# Mutating a minibinder against ribosomal protein L22 like 1

The target is ribosomal protein L22 like 1, from Boreoeutheria.

Target sequence: MAPQKVKKPKRSVWKFGLDLTHPVEDGIFDSGNFEQFLREKVKVNGKTGNLGNVVHIERCKNKITVVSEKQFSKRYLKYLTKKYLKKNSLRDWLRVVASDKETYELRYFQISQDEDGSESED

Starting binder sequence: GMSEEERVERVEEIIRIIKENEEELSAREERRLLIEIIKLYIKNSKKNQKKFLDDAKELWRIVQEKEANQ

Computed backbone of the complex, before any changes:
Amino acid sequence: MAPQKVKKPKRSVWKFGLDLTHPVEDGIFDSGNFEQFLREKVKVNGKTGNLGNVVHIERCKNKITVVSEKQFSKRYLKYLTKKYLKKNSLRDWLRVVASDKETYELRYFQISQDEDGSESED
Amino acid sequence: GMSEEERVERVEEIIRIIKENEEELSAREERRLLIEIIKLYIKNSKKNQKKFLDDAKELWRIVQEKEANQ
Repeated sequence: MAPQKVKKPKRSVWKFGLDLTHPVEDGIFDSGNFEQFLREKVKVNGKTGNLGNVVHIERCKNKITVVSEKQFSKRYLKYLTKKYLKKNSLRDWLRVVASDKETYELRYFQISQDEDGSESED
Repeated sequence: GMSEEERVERVEEIIRIIKENEEELSAREERRLLIEIIKLYIKNSKKNQKKFLDDAKELWRIVQEKEANQ
């Protein structure tokens, strides 16, 4: 018996979500503009604008879903979202918070959490 | 729409309204006014955003305290 202890099951699809409901309903966040930003900025094979049939970005109501057939991390979605917030002057007001294993949510900053530099992830 | 100067004046006006009427305004009313500040803020230049940031964040802290004490 020669088990391969590092043998990982391969995911064929990576799927992550981002809930934009509250800031969109308040009128400070444009989900359509953000969807377009994601389409333009997600890299596939090192190139932006190269989604093809590999990465699908869908918007339903105020939620964005990214479905990828190539390696795509939840942290990469967070990185792109933070970049968008900074570009659009929203980083002072909104934070990207994990709501479950495969989903982020945009929340307004919270004084007690956000004052200490809050994100343990970079 | 509004000119940059008009947006600055409106932000300053809303800040004044909140500060002068804090005891009369509910937390919900103050929050709605602060959301309007954010809407104006994101349309302002970076220079003018810096002018309002500390005041707007302090008012946000006050609203959060008021909400927690309901």

All structures and binding outcomes here are computed predictions, not measurements.

## Step 1: K39->T, Q49->L, Q64->T

In binder helix 2, K39 hydrogen-bonds to the backbone of target D26 and lies against G27 and I28. In helix 3, Q49 hydrogen-bonds to target S89, and Q64 to target Q110 and the backbone of F109 and I111. What happens when all three are replaced?

Prediction: The variant is expected to be a much weaker binder, so the starting design stays. T39 only grazes target I28, and L49 and T64 make no lasting contact. Threonine is probably too short to reach, and leucine's side chain cannot hydrogen-bond, but their separate effects are unknown.

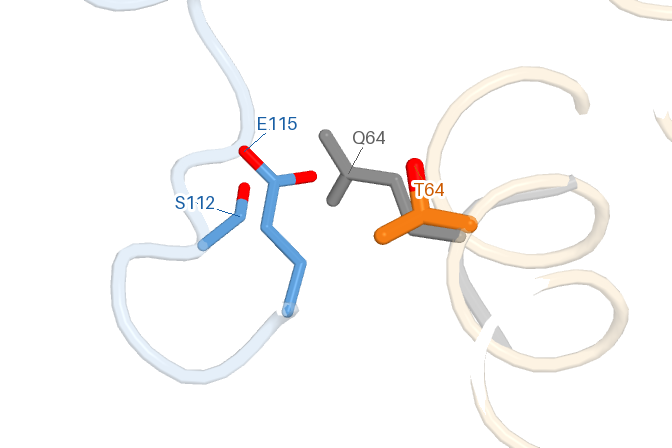
Q64->T near target S112 and E115, with the old binder laid onto the new pose, the old side chain gray, the new one orange and target residues blue. In every panel, a dashed line is a polar contact in that particular model; the description keeps to bonds found in a majority of the models.

## Step 2: V63->Y

Binder V63, in helix 3, has no regular contact with the target. Does tyrosine here matter?

Prediction: This design is expected to be a stronger binder, and Y63 is carried forward. It too stays off the target. Elsewhere, binder R31 gains a salt bridge with target D26, while Q64 loses its bond to the target I111 backbone. These shifts do not clearly explain the gain.

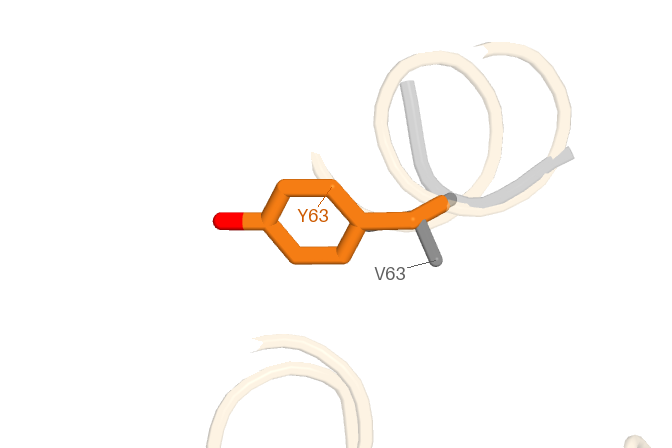
V63->Y, with no target residue close enough to draw.

## Step 3: I14->L, Y41->W, L53->K

Binder Y41, in helix 2, hydrogen-bonds to target D92 and rests on W93. Binder L53, in helix 3, also touches target D92, while I14 in helix 1 is outside the interface. How does this combination fare?

Prediction: It is expected to be a comparable binder to the best design so far and is not kept. W41 covers target S89, D92 and W93, and K53 forms a salt bridge with target D92. These gains may merely offset the lost tyrosine hydrogen bond.

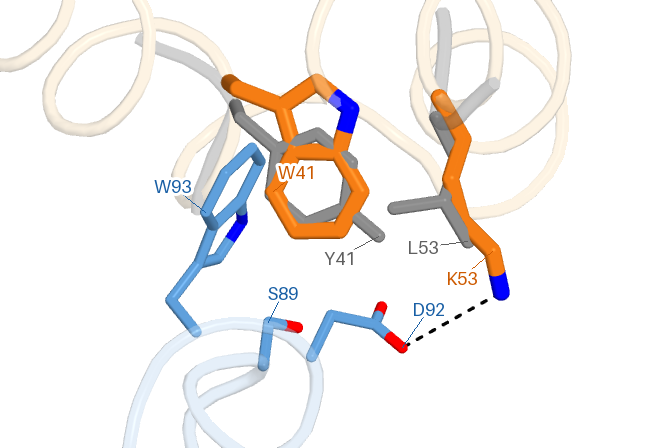
Y41->W and L53->K with target S89, D92 and W93.

## Step 4: Y41->W, K47->E, L59->N

Binder Y41, against target D92 and W93, again becomes tryptophan. What if its companions are mutations at K47 and L59, helix 3 residues without stable target contacts?

Prediction: A much weaker binder is expected, and the set is dropped. W41 touches the same residues as in step 3, which points toward the other mutations. Asparagine is a poor helix former, so N59 may destabilize the binder, though it is not tested alone.

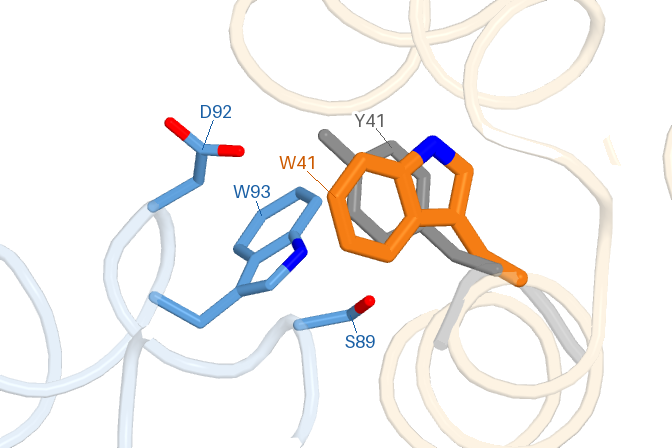
Y41->W beside target S89, D92 and W93.

## Step 5: G1->P, Y41->W, K51->R

Neither G1, at the binder's tip, nor K51 in helix 3 engages the target. What follows from changing them along with Y41, the neighbor of target D92 and W93?

Prediction: The result is expected to be about as strong a binder and is not adopted. W41 again spans target S89, D92 and W93. Binder W60 gains contact with target W93 while K46 loses its hydrogen bond to target S89, possibly an even trade.

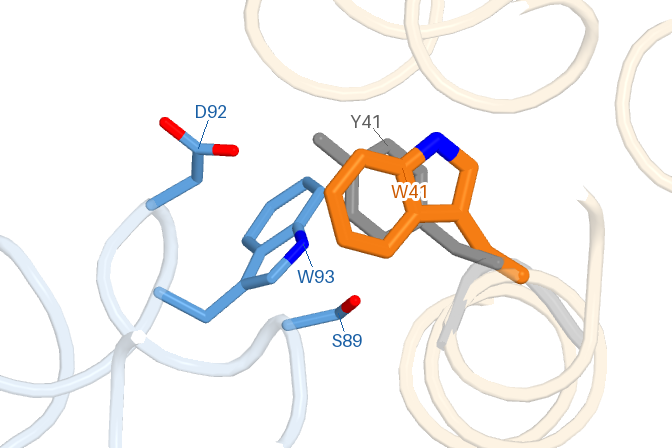
Y41->W with target S89, D92 and W93.

## Step 6: Y41->L, I42->M, Q64->L

Binder Y41 hydrogen-bonds to target D92, I42 in helix 2 sits against target S89 and L90, and Q64 bonds to the target F109 backbone. How do nonpolar replacements perform?

Prediction: The variant is expected to be a far weaker binder and is discarded. L41 touches only target W93, M42 meets target I28 and L90, and L64 just brushes target F109. Binder K46, Q49 and K57 also lose hydrogen bonds. Stripping polar partners from the target's loops is a likely cost.

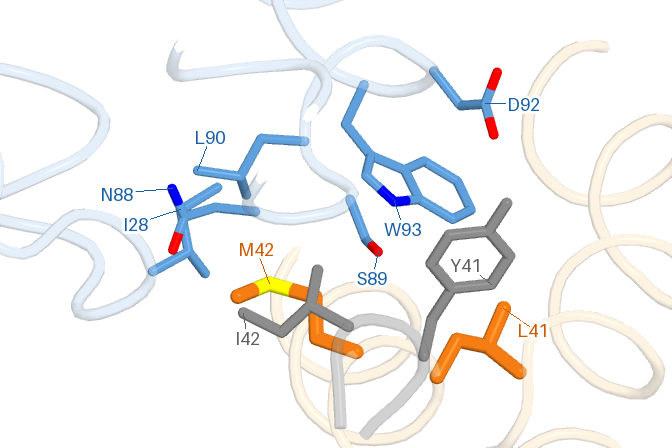
I42->M and Y41->L with target I28, N88, S89, L90, D92 and W93.

## Step 7: L33->K

Binder L33 lies in helix 2, outside the interface. What does a positive charge do here?

Prediction: An equivalent binder is expected, and L33 stays. K33 finds no target partner and other contacts hold, suggesting that the position tolerates a charge.

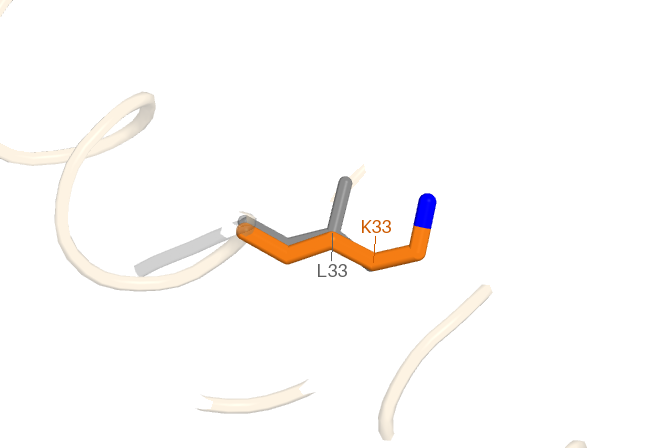
L33->K, with no target residue near enough to show.

## Step 8: I38->L, Q49->H, K57->M

Binder I38, in helix 2, touches target I28 and W93, and Q49 bonds to target S89. Binder K57, in helix 3, bonds to the target D92 backbone and lies along D92, W93 and F109, near the target's positively charged R95. What do these mutations bring?

Prediction: This is expected to be a much weaker binder and is not retained. L38 keeps the same neighbors, but H49 scarcely reaches target S89, and M57 touches only target W93 and F109. Lost hydrogen bonds may outweigh any relief from charge repulsion.

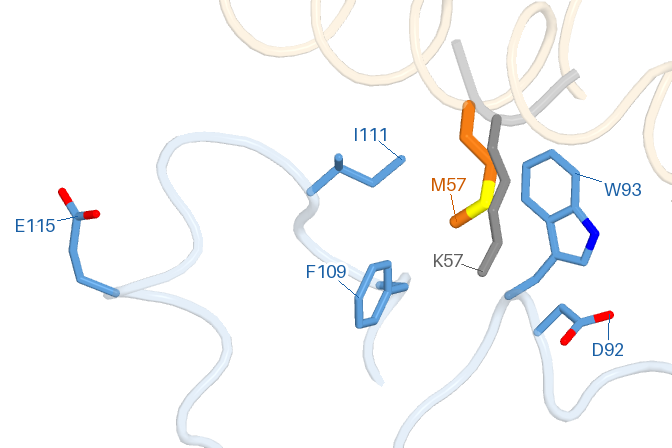
K57->M with target D92, W93, F109, I111 and E115.

## Step 9: L53->I, D55->E, Q64->E

Along binder helix 3, L53 touches target D92, D55 has no target partner, and Q64 bonds to the target F109 backbone. Do similarly sized replacements change anything?

Prediction: A weaker binder is expected, so none is carried forward. I53 contacts target D92 and W93, while E64 leans on target I111 without the backbone bond. Glutamate lacks glutamine's hydrogen-bond donor, which may contribute, as may the lost bond between binder K46 and target S89.

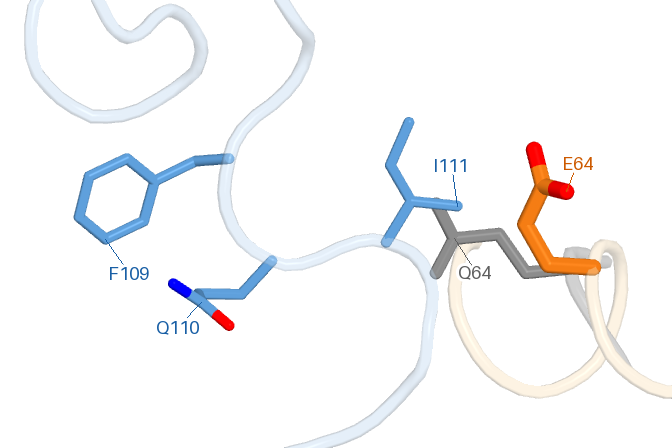
Q64->E with target F109, Q110 and I111.

## Step 10: Y41->W, N44->L, K47->E

Binder Y41 contacts target D92 and W93, whereas N44, in the loop after helix 2, and K47 stay off the target. How does this trio compare?

Prediction: It is expected to be a stronger binder, and all three mutations join Y63 in the best design so far. W41 spreads over target S89, D92 and W93, while L44 and E47 make no stable contact. Step 4 shares W41 and E47, so gaining L44, retaining L59 or both appear important, perhaps through the binder's fold. Target contacts do not explain the difference.

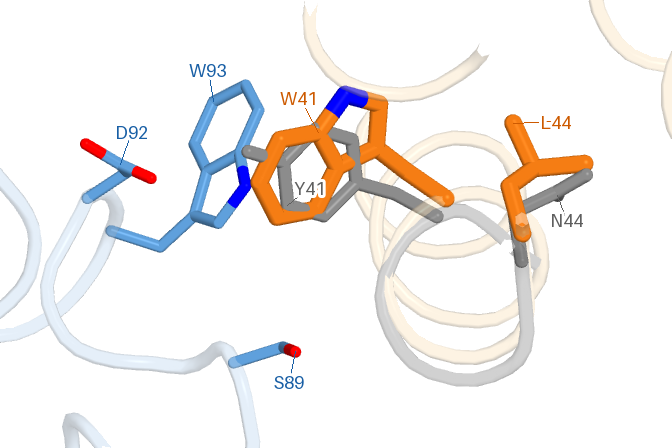
Y41->W and N44->L with target S89, D92 and W93.

## Step 11: I42->Y, A56->R, R61->K

Binder I42 rests on target S89 and L90. In helix 3, A56 meets target W93 and R61 meets target I111. What comes of replacing them?

Prediction: The variant is expected to be a far weaker binder and is set aside. It cannot be placed reliably on the target, so its contacts are unknown. Larger side chains at 42 and 56 may crowd the interface.

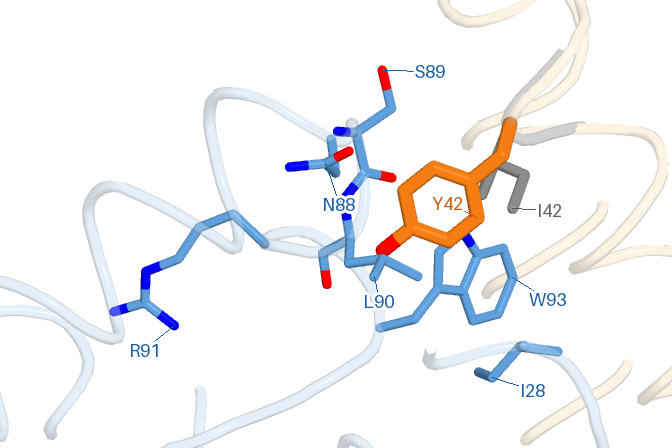
I42->Y, with the variant laid onto the earlier design's pose, near target I28, N88, S89, L90, R91 and W93.

## Step 12: I42->V, A56->R, K57->L

Binder I42 touches target S89 and L90, A56 touches target W93, and K57 contacts target D92 and W93, bonding to the D92 backbone. How does this set fare?

Prediction: It is expected to be a weaker binder and is dropped. V42 keeps its neighbors, R56 takes over the target D92 backbone bond, and L57 touches only target F109. Arginine can thus fit at 56, but binder L53 and R61 lose contacts, suggesting a costly rearrangement.

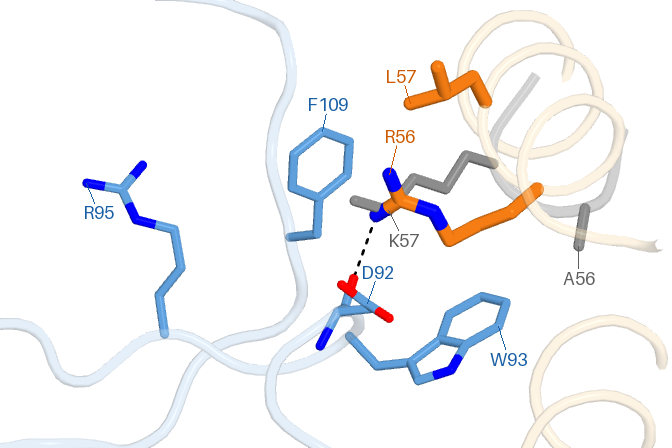
K57->L and A56->R with target D92, W93, R95 and F109.

## Step 13: I35->W, I42->H, A56->Y

Binder I35, in helix 2, lies against target D26 and Y108, I42 against target S89 and L90, and A56 against target W93. What happens with rings at all three?

Prediction: A much weaker binder is expected, and the best design so far stands. No dependable bound arrangement emerges. The rings plausibly hold the helices away from the target, though no single mutation can be blamed.

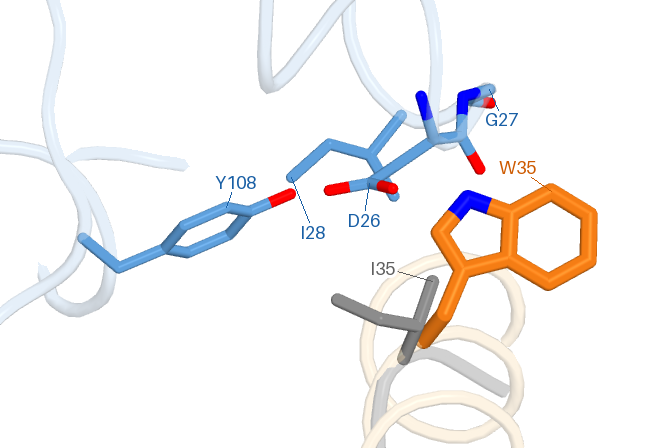
I35->W, with the variant laid onto the earlier design's pose, near target D26, G27, I28 and Y108.

## Step 14: W41->H, Q49->N, K57->H

Binder W41 covers target S89, D92 and W93, Q49 bonds to target S89, and K57 bonds to the target D92 backbone. What do shorter polar residues do?

Prediction: The design is expected to be a weaker binder and is not kept. H41 hydrogen-bonds to target W93 and H57 preserves the backbone bond, but neither H41 nor N49 holds target S89. Reduced coverage of that loop is a likely cause.

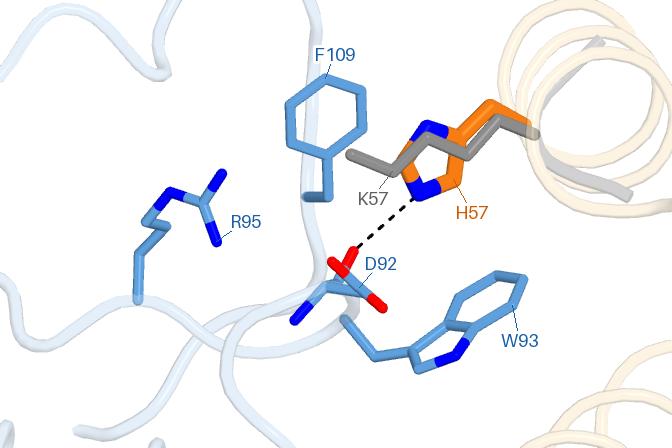
K57->H with target D92, W93, R95 and F109.

## Step 15: L34->V, F52->Y, D55->E

Binder L34 in helix 2, and F52 and D55 in helix 3, have no persistent target contacts. Do conservative mutations here matter?

Prediction: This is expected to be a stronger binder, and all three are kept. None contacts the target steadily, but binder I35 now reaches target I28. A subtle repacking of the helices may be responsible, with each mutation's share unknown.

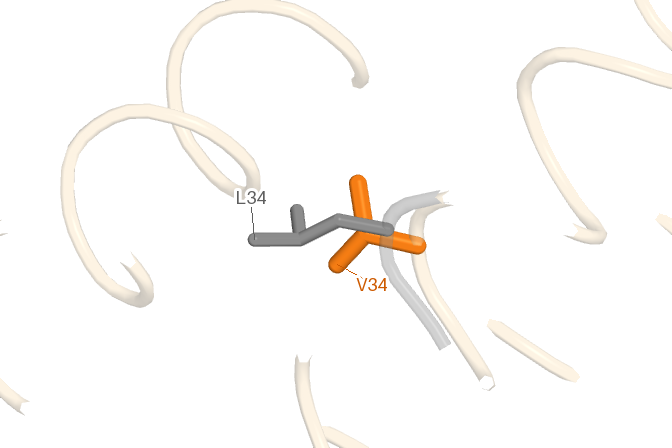
L34->V, with no target residue close enough to appear.

## Step 16: W41->R, L53->N, K57->I

Binder W41, L53 and K57 all lie against target D92 and W93. W41 also reaches target S89, and K57 bonds to the target D92 backbone. What follows from changing this cluster?

Prediction: The variant is expected to be a much weaker binder and is discarded. R41 forms a salt bridge with target D92, which N53 hardly touches, and I57 retains only target W93. The charge pair apparently cannot replace the lost packing and backbone bond.

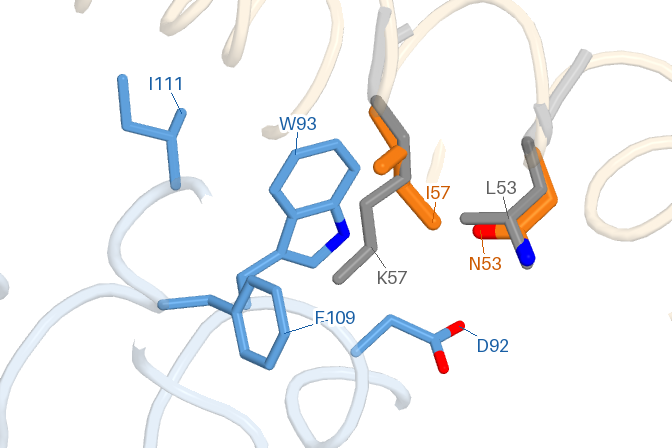
K57->I and L53->N with target D92, W93, F109 and I111.

## What this target wants from a binder

The overall best design comes from step 15 and carries L34->V, Y41->W, N44->L, K47->E, F52->Y, D55->E and V63->Y. It is expected to be a much stronger binder than the start, with a confidently predicted interface.

Final binder sequence: GMSEEERVERVEEIIRIIKENEEELSAREERRLVIEIIKLWIKLSKENQKKYLDEAKELWRIYQEKEANQ

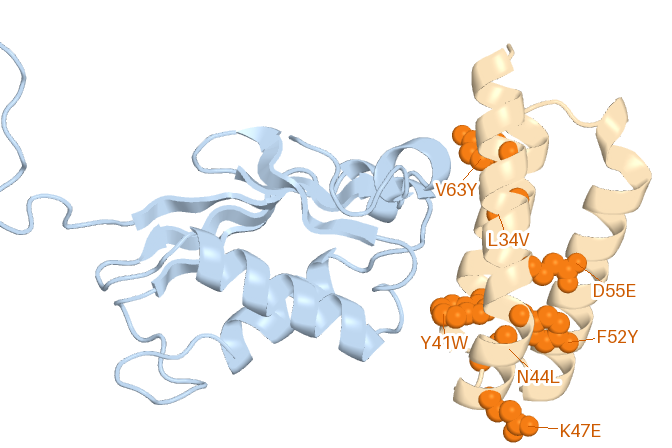
The final complex, with the target pale blue, the binder pale orange and side chains that differ from the start as orange spheres.

The predictions favor surrounding target W93 with binder I38, W41, L53, A56, K57 and W60. That means a large aromatic at 41, a small residue at 56, and lysine at 57 to combine packing with a backbone hydrogen bond. Medium-sized hydrophobic residues suit 35 and 42, with I35 on target D26, I28 and Y108, and I42 on target S89 and L90.

Around this core, they favor long polar side chains. Binder R31 pairs with target D26, K46 and Q49 bond to target S89, and Q64 bonds to target Q110. Binder K39 rests on target G27 and I28, and R61 on target I111.

They disfavor combinations that shorten these polar residues, remove their hydrogen-bond donors, shrink position 41 or add bulk at 35, 42 and 56, although these lessons come from grouped mutations. Positions outside the interface also deserve attention, since every predicted gain includes a mutation at one.